# Mutating a minibinder against a Micrococcales glyoxalase

The target is a glyoxalase from Micrococcales.

Target sequence: MSGLIPYLLFPGNAAEALELYRSVFSGELQTMSYADAGRHDGPGDAIAHGQLTGPVELAGADAGADDDAVQMSGMFLSLLGTADATTLTSWFDQLSAGGRVIDALQKRPWGDYDGTLVDRYGIRWLIGFQGE

Starting binder sequence: SKIEIFLKGKYLIIKVDGSEIFLIKEGSSNFVLEDEKVAKEFSKKFEKLKKKEGLKAELEKEKNMVFIKLK

Here is the predicted structure of the unmutated complex.
């Protein structure tokens, strides 16, 4: 387990978003529905808790009626040197599909690579690696 | 767990054992730490930085889950 696991709140599409991340990062995803958790502040099939394990660890849920105080905004999740260059480039390309590239993944004057994107679910990613 | 919390330009950077997030003014983040002991250590370091830099922010903690909002 990494030392910090982002907990993402979605407006009702957590299942779809978490499955994208499971597929992109080749991880394993476990979920619990509102119904399974005994929650009544949203649809029974909404995600009460989802946990992604593997090369990239993250968690998330669909926001309930009383979760408006627990949000993520104005931030980037970073993947800096967390895999090899080929893998990080592939993750950048896959996450940006259906979303938007903010700053292309490119070699900087000091030799390292980095770029930023927002994916189709609104999550912002900073991805980079050292040059050879 | 190595916890680093610092300001760089417009960003508050939170880094724990190599995992990191960048937070800007009016931004918020919710995340899970290894355990309650680490979350308490994180909270102490955050409050120290908040005092040192005059940072306007809220931190809420429940066991090993932390919520931060910059104002």

Nothing here is measured in a lab: the structures are computed, and each effect is judged from a predicted interface.

## Step 1: L33Q

Up, down, or flat: where does predicted binding go after L33Q in the starting binder, our first reference?

Result: Down. In the reference, the binder's loop residue L33 rests against target L4. With glutamine there, the binder has no reliable placement on the target. A polar amide is probably a poorer partner for the target's hydrophobic leucine. L33 stays.

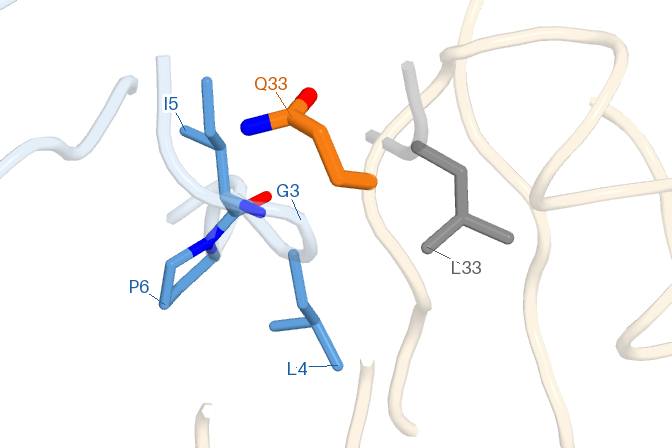
L33Q is laid onto the reference pose, with the old side chain in gray, the new one in orange, and target G3, L4, I5 and P6 in blue. In every panel, a dashed line is a polar contact in that particular model; the text goes by what most predictions agree on, which may be fewer bonds.

## Step 2: N30F

Does N30F leave predicted binding unchanged?

Result: No, it goes down. N30, on binder strand 4, shares a backbone hydrogen bond with target Y7 and lies against target Y7 and V70. The variant's position is too uncertain to assign new contacts. A bulky ring may not fit the space asparagine occupies, and the mutation is dropped.

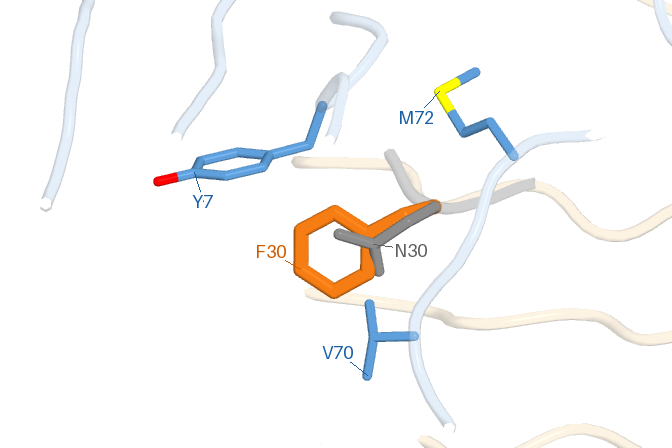
N30F is overlaid on the reference pose beside target Y7, V70 and M72.

## Step 3: N30E

Does N30E improve the modelled fit with the target?

Result: No, predicted binding worsens. Glutamate puts a longer, negatively charged side chain where binder N30 meets target Y7 and V70, and again no dependable pose emerges. Either the length or the charge could be unwelcome among these largely nonpolar neighbours. The reference is unchanged.

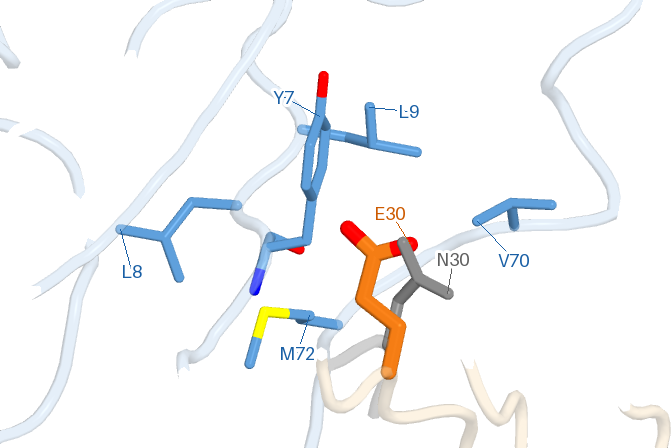
N30E is superimposed on the reference pose near target Y7, L8, L9, V70 and M72.

## Step 4: N30M

Can I make N30M without expecting to lose binding?

Result: No, binding is predicted to drop. Methionine is flexible and uncharged, yet it too leaves the binder without a clear placement against target Y7 and V70. All three replacements are larger than asparagine, which suggests that this site prefers a compact side chain. The binder keeps N30.

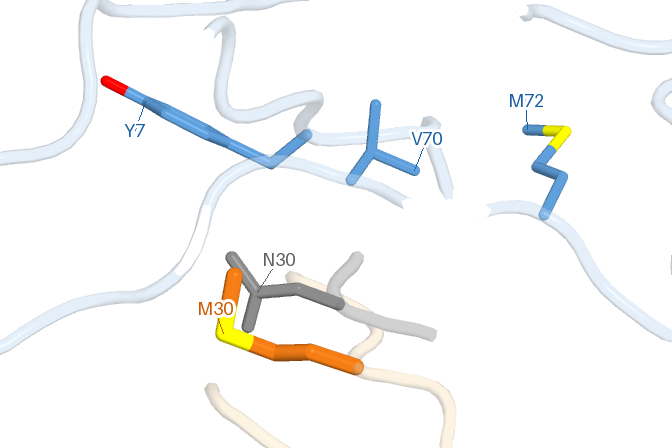
N30M is shown with target Y7, V70 and M72.

## Step 5: V32M

What happens to predicted binding in the V32M variant?

Result: It rises sharply. V32, on binder strand 4, forms a backbone hydrogen bond with target I5. Methionine keeps that bond and adds packing against target I5 and Y7. The longer nonpolar side chain appears to reach a surface, notably the tyrosine, that valine leaves uncovered. This variant becomes the reference.

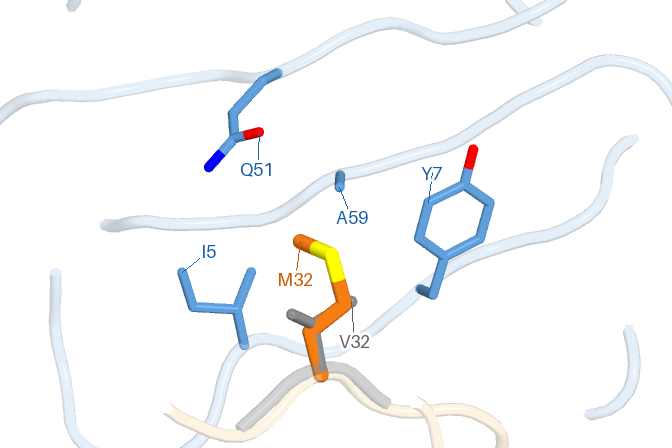
V32M is shown with target I5, Y7, Q51 and A59.

## Step 6: F22I

Is predicted binding up, down, or flat after F22I?

Result: Far down. F22, on binder strand 3, pairs its backbone with target F76 and leans on target S78 and L126. Isoleucine retains only the S78 contact. Elsewhere, binder S19 and E20 lose their packing with target L4 and S78 respectively, while binder I21 and F31 now touch target P6. In this sequence the mutation seems to shift the strand pairing, and it is not kept.

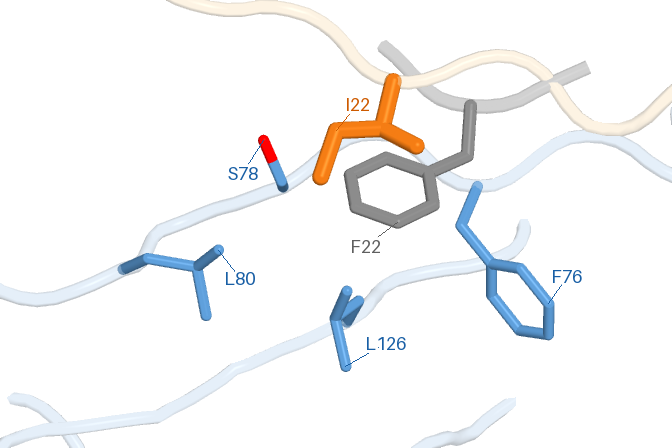
F22I appears beside target F76, S78, L80 and L126.

## Step 7: I21W

Does I21W leave predicted binding where it is?

Result: No, it falls steeply. I21, on binder strand 3, sits against target M75, whereas the tryptophan variant cannot be placed with confidence. Its large, rigid rings plausibly crowd a space suited to isoleucine. I21 stays.

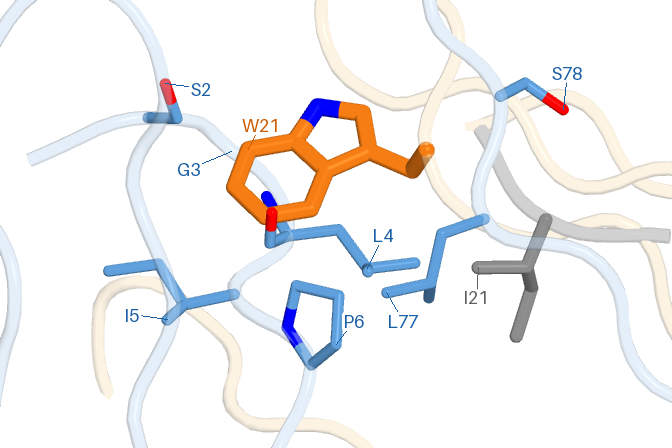
I21W is laid onto the reference pose near target S2 through P6, L77 and S78.

## Step 8: F31S

Does F31S improve complementarity at the modelled interface?

Result: No, predicted binding is much worse. F31, on binder strand 4, covers target L4, and the serine variant has no trustworthy pose. Exchanging an aromatic ring for a small polar group probably strips hydrophobic support from that leucine. F31 is retained.

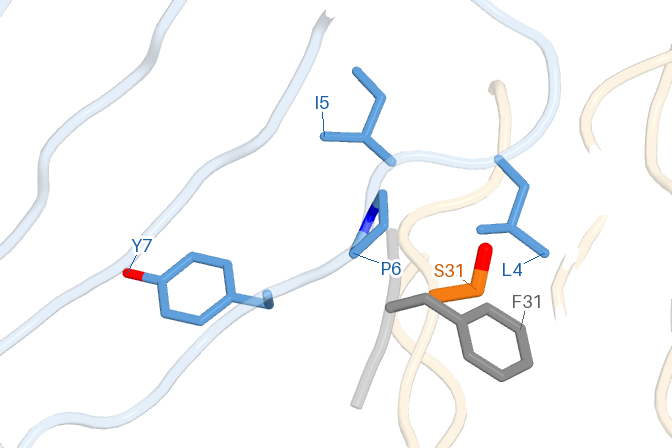
F31S is overlaid on the reference pose beside target L4, I5, P6 and Y7.

## Step 9: S29A

Can I introduce S29A without a predicted loss of binding?

Result: Yes, binding is expected to improve. This position on binder strand 4 touches target M75 both before and after the mutation, so the contacts alone do not explain the gain. Removing the hydroxyl may give the nonpolar methionine a more compatible neighbour. The reference now carries V32M and S29A.

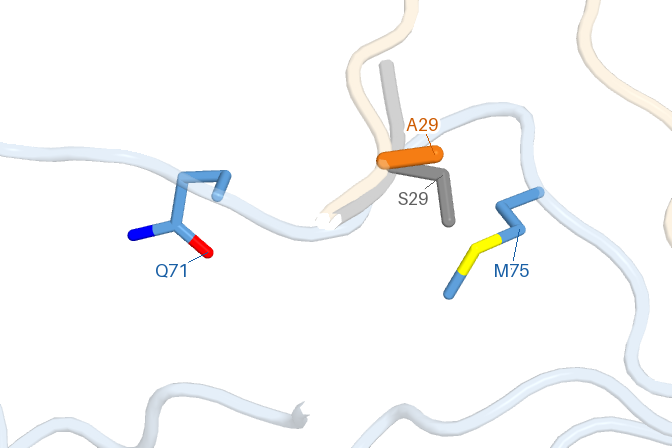
S29A is shown with target Q71 and M75.

## Step 10: E20L

What happens to predicted binding with E20L?

Result: It drops a long way. On binder strand 3, both glutamate and leucine hydrogen-bond to target S78 through their backbone, and binder N30 even gains a hydrogen bond to the backbone of target Y7. These contacts do not account for the loss, though a polar side chain may suit the neighbouring serine better. E20 stays.

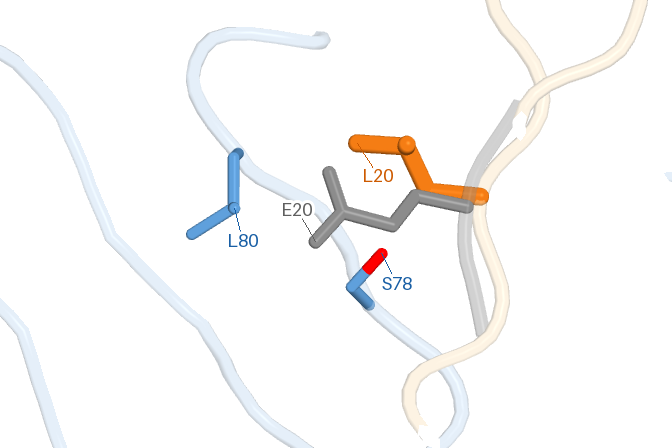
E20L appears next to target S78 and L80.

## Step 11: V16H

Up, down, or flat: what is the binding prediction for V16H?

Result: Down. V16, on binder strand 2, nestles against target G3 and L4, while histidine meets target S2 and G3. Binder D17 also loses touch with target G3. New contacts from binder I3 and I14 to target L4, and from binder F31 to target P6, do not compensate. The larger ring may displace this end of the target chain. The reference stands.

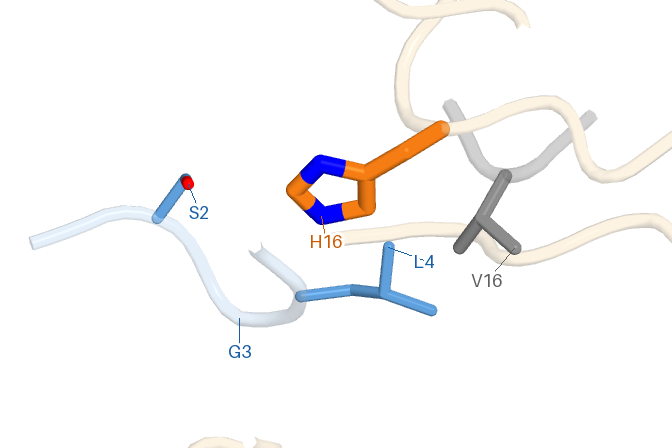
V16H is shown with target S2, G3 and L4.

## Step 12: F22I

Does F22I leave predicted binding unchanged in the current reference?

Result: No, it goes up. Isoleucine gives up phenylalanine's contact with target L126, and binder E20 loses its backbone hydrogen bond to target S78. This time, however, the backbone bond from binder position 22 to target F76 survives, which may be why the outcome differs from step 6. The contacts leave the gain itself unexplained.

The two F22I variants differ only by S29A, so a mutation's predicted effect can reverse with its background. F22I joins V32M and S29A in the reference.

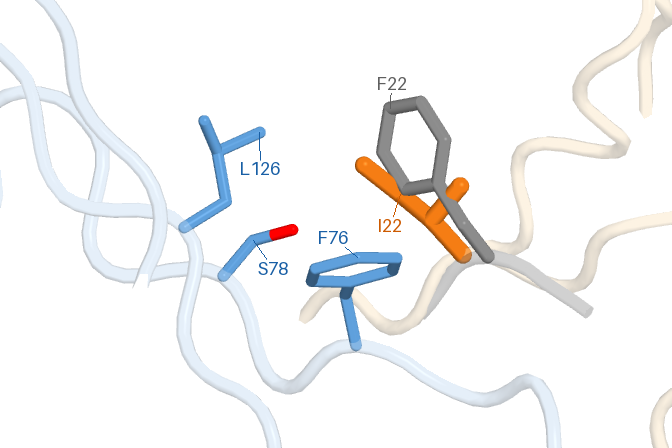
F22I is shown with target F76, S78 and L126.

## Step 13: V16L

Does V16L give a better modelled fit to the target?

Result: No, predicted binding worsens greatly. Leucine keeps valine's contacts with target G3 and L4. Binder S19 adds a hydrogen bond to the backbone of target L4, and binder I21 picks up target P6 and M75. Added contacts thus need not mean a better design. Taken with V16H, this suggests there is little room beyond valine, which stays.

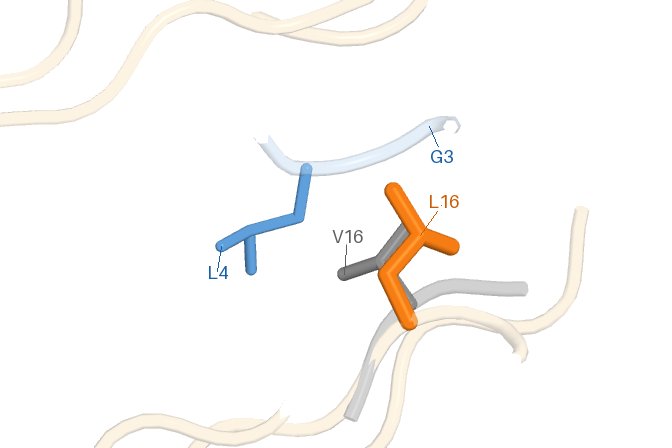
V16L appears beside target G3 and L4.

## Step 14: I24W

Can I choose I24W without expecting weaker binding?

Result: Yes, binding is predicted to hold about steady. The binder's loop residue I24 touches target G74 and shares a backbone hydrogen bond with it. Tryptophan preserves both interactions and also reaches target M75 and F76, with no clear benefit. The backbone bond may matter more here than side-chain size. The reference keeps I24.

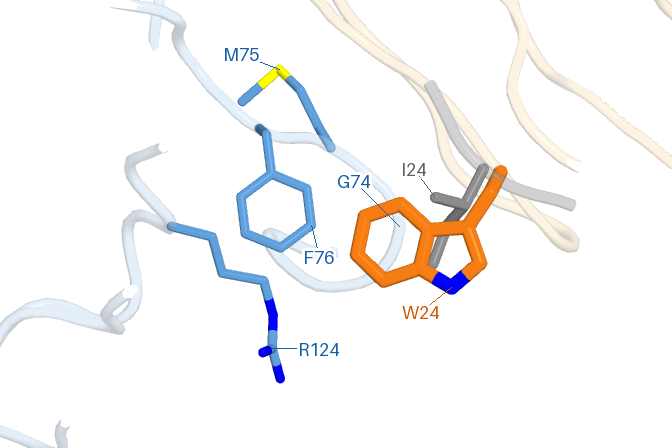
I24W is shown with target G74, M75, F76 and R124.

## Step 15: M32H

What happens to predicted binding in the M32H variant?

Result: It goes down. Histidine maintains the backbone bond to target I5 and the contact with target Y7, but lacks methionine's packing against I5. Its polar ring may be a poor match for this hydrophobic patch. The binder keeps M32.

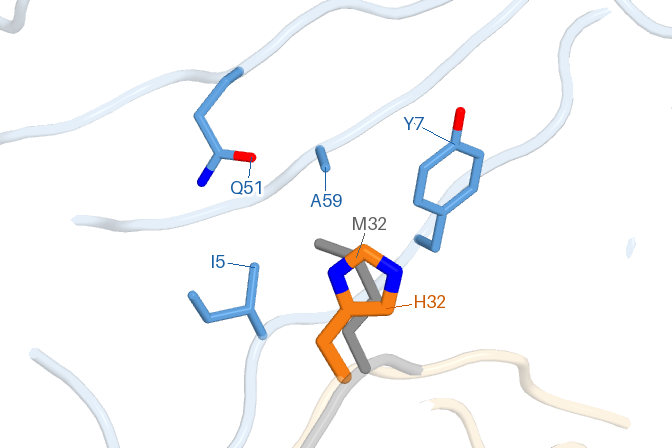
M32H appears with target I5, Y7, Q51 and A59.

## Step 16: S28H

After S28H, is predicted binding up, down, or flat?

Result: Roughly flat. S28, on binder strand 4, hydrogen-bonds to the backbone of target Q71. With histidine, a backbone bond to target S73 appears instead. One link to this target loop may simply offset the other, and the mutation is not carried forward.

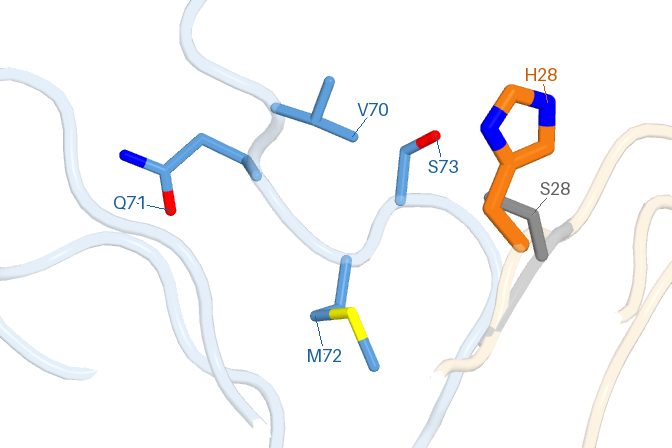
S28H is shown with target V70, Q71, M72 and S73.

## Step 17: M32I

Does M32I leave predicted binding unchanged?

Result: Yes, more or less. Like histidine, isoleucine keeps the backbone bond to target I5 and the contact with target Y7 while losing the packing against I5. That loss alone therefore cannot explain step 15. What seems to count is a nonpolar side chain that reaches the tyrosine. M32 remains in the reference.

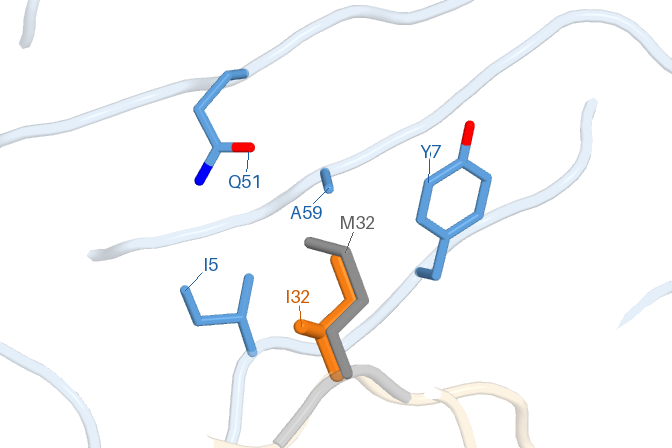
M32I is shown beside target I5, Y7, Q51 and A59.

## Step 18: E26Y

Does E26Y improve modelled complementarity with the target?

Result: No, predicted binding is about the same. Neither glutamate nor tyrosine makes a lasting target contact from this position on binder strand 4, which probably explains why so different a side chain matters so little. E26 stays.

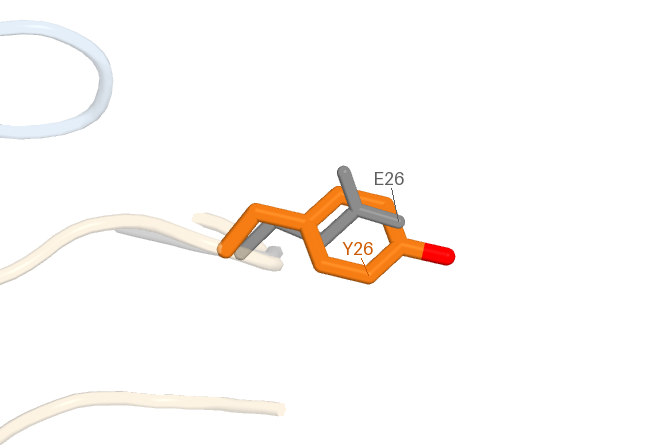
E26Y is shown with no target residue near enough to draw.

## Step 19: L23A

Can I make L23A without a predicted cost in binding?

Result: No, a large drop is expected. L23, on binder strand 3, presses against target M75. Alanine loses that contact and forms a backbone bond with target F76, while binder I22 now meets target M75. Binder V16 and D17 lose contact with target G3, as does binder S19 with target L4. Without the leucine, the strand may slip out of register. L23 is retained.

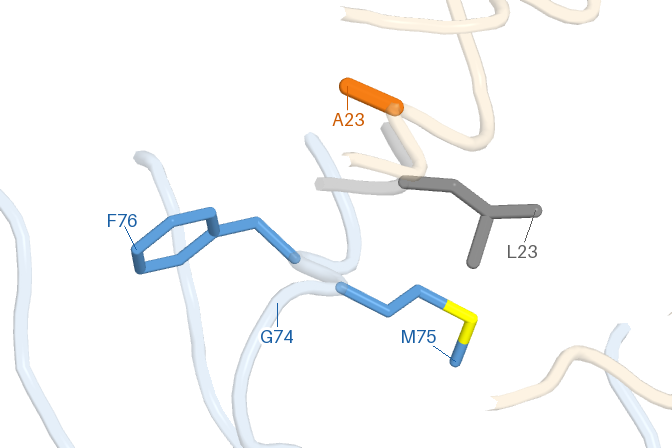
L23A appears with target G74, M75 and F76.

## The final design

The best design is the reference from step 12, carrying F22I, S29A and V32M. It is predicted to bind far better than the start, and its interface is modelled with confidence.

Final binder sequence: SKIEIFLKGKYLIIKVDGSEIILIKEGSANFMLEDEKVAKEFSKKFEKLKKKEGLKAELEKEKNMVFIKLK

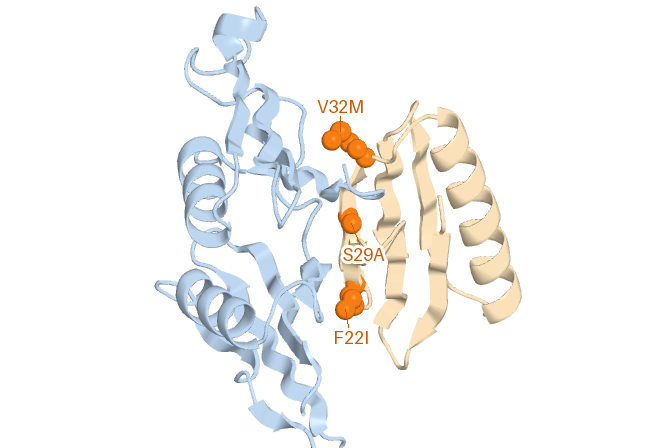
The final complex is shown with the target in pale blue, the binder in pale orange, and the side chains changed by F22I, S29A and V32M as orange spheres.

## What this target wants from a binder

The predictions favor backbone pairing along two stretches of the target. Binder E20, I22 and I24 pair with target S78, F76 and G74, while binder N30 and M32 pair with target Y7 and I5.

Around that framework, they favor closely fitted nonpolar side chains. Binder V16, I21, F31 and L33 gather around target L4, and binder L23 and A29 meet target M75. Binder position 32 does best with methionine or isoleucine, both of which reach target Y7. Polar residues have a place too: glutamate fares better than leucine at binder position 20, and compact N30, which hydrogen-bonds to target Q71 in the final design, outperforms each replacement tried.

The predictions disfavor extra bulk at binder positions 16, 21 and 30, the polar replacements tried at 31, 32 and 33, and trimming 23 to alanine. Positions 24, 26 and 28 each tolerate the larger residue tried, without benefit. Isoleucine at 22 is favored only alongside A29, so those two are best kept together.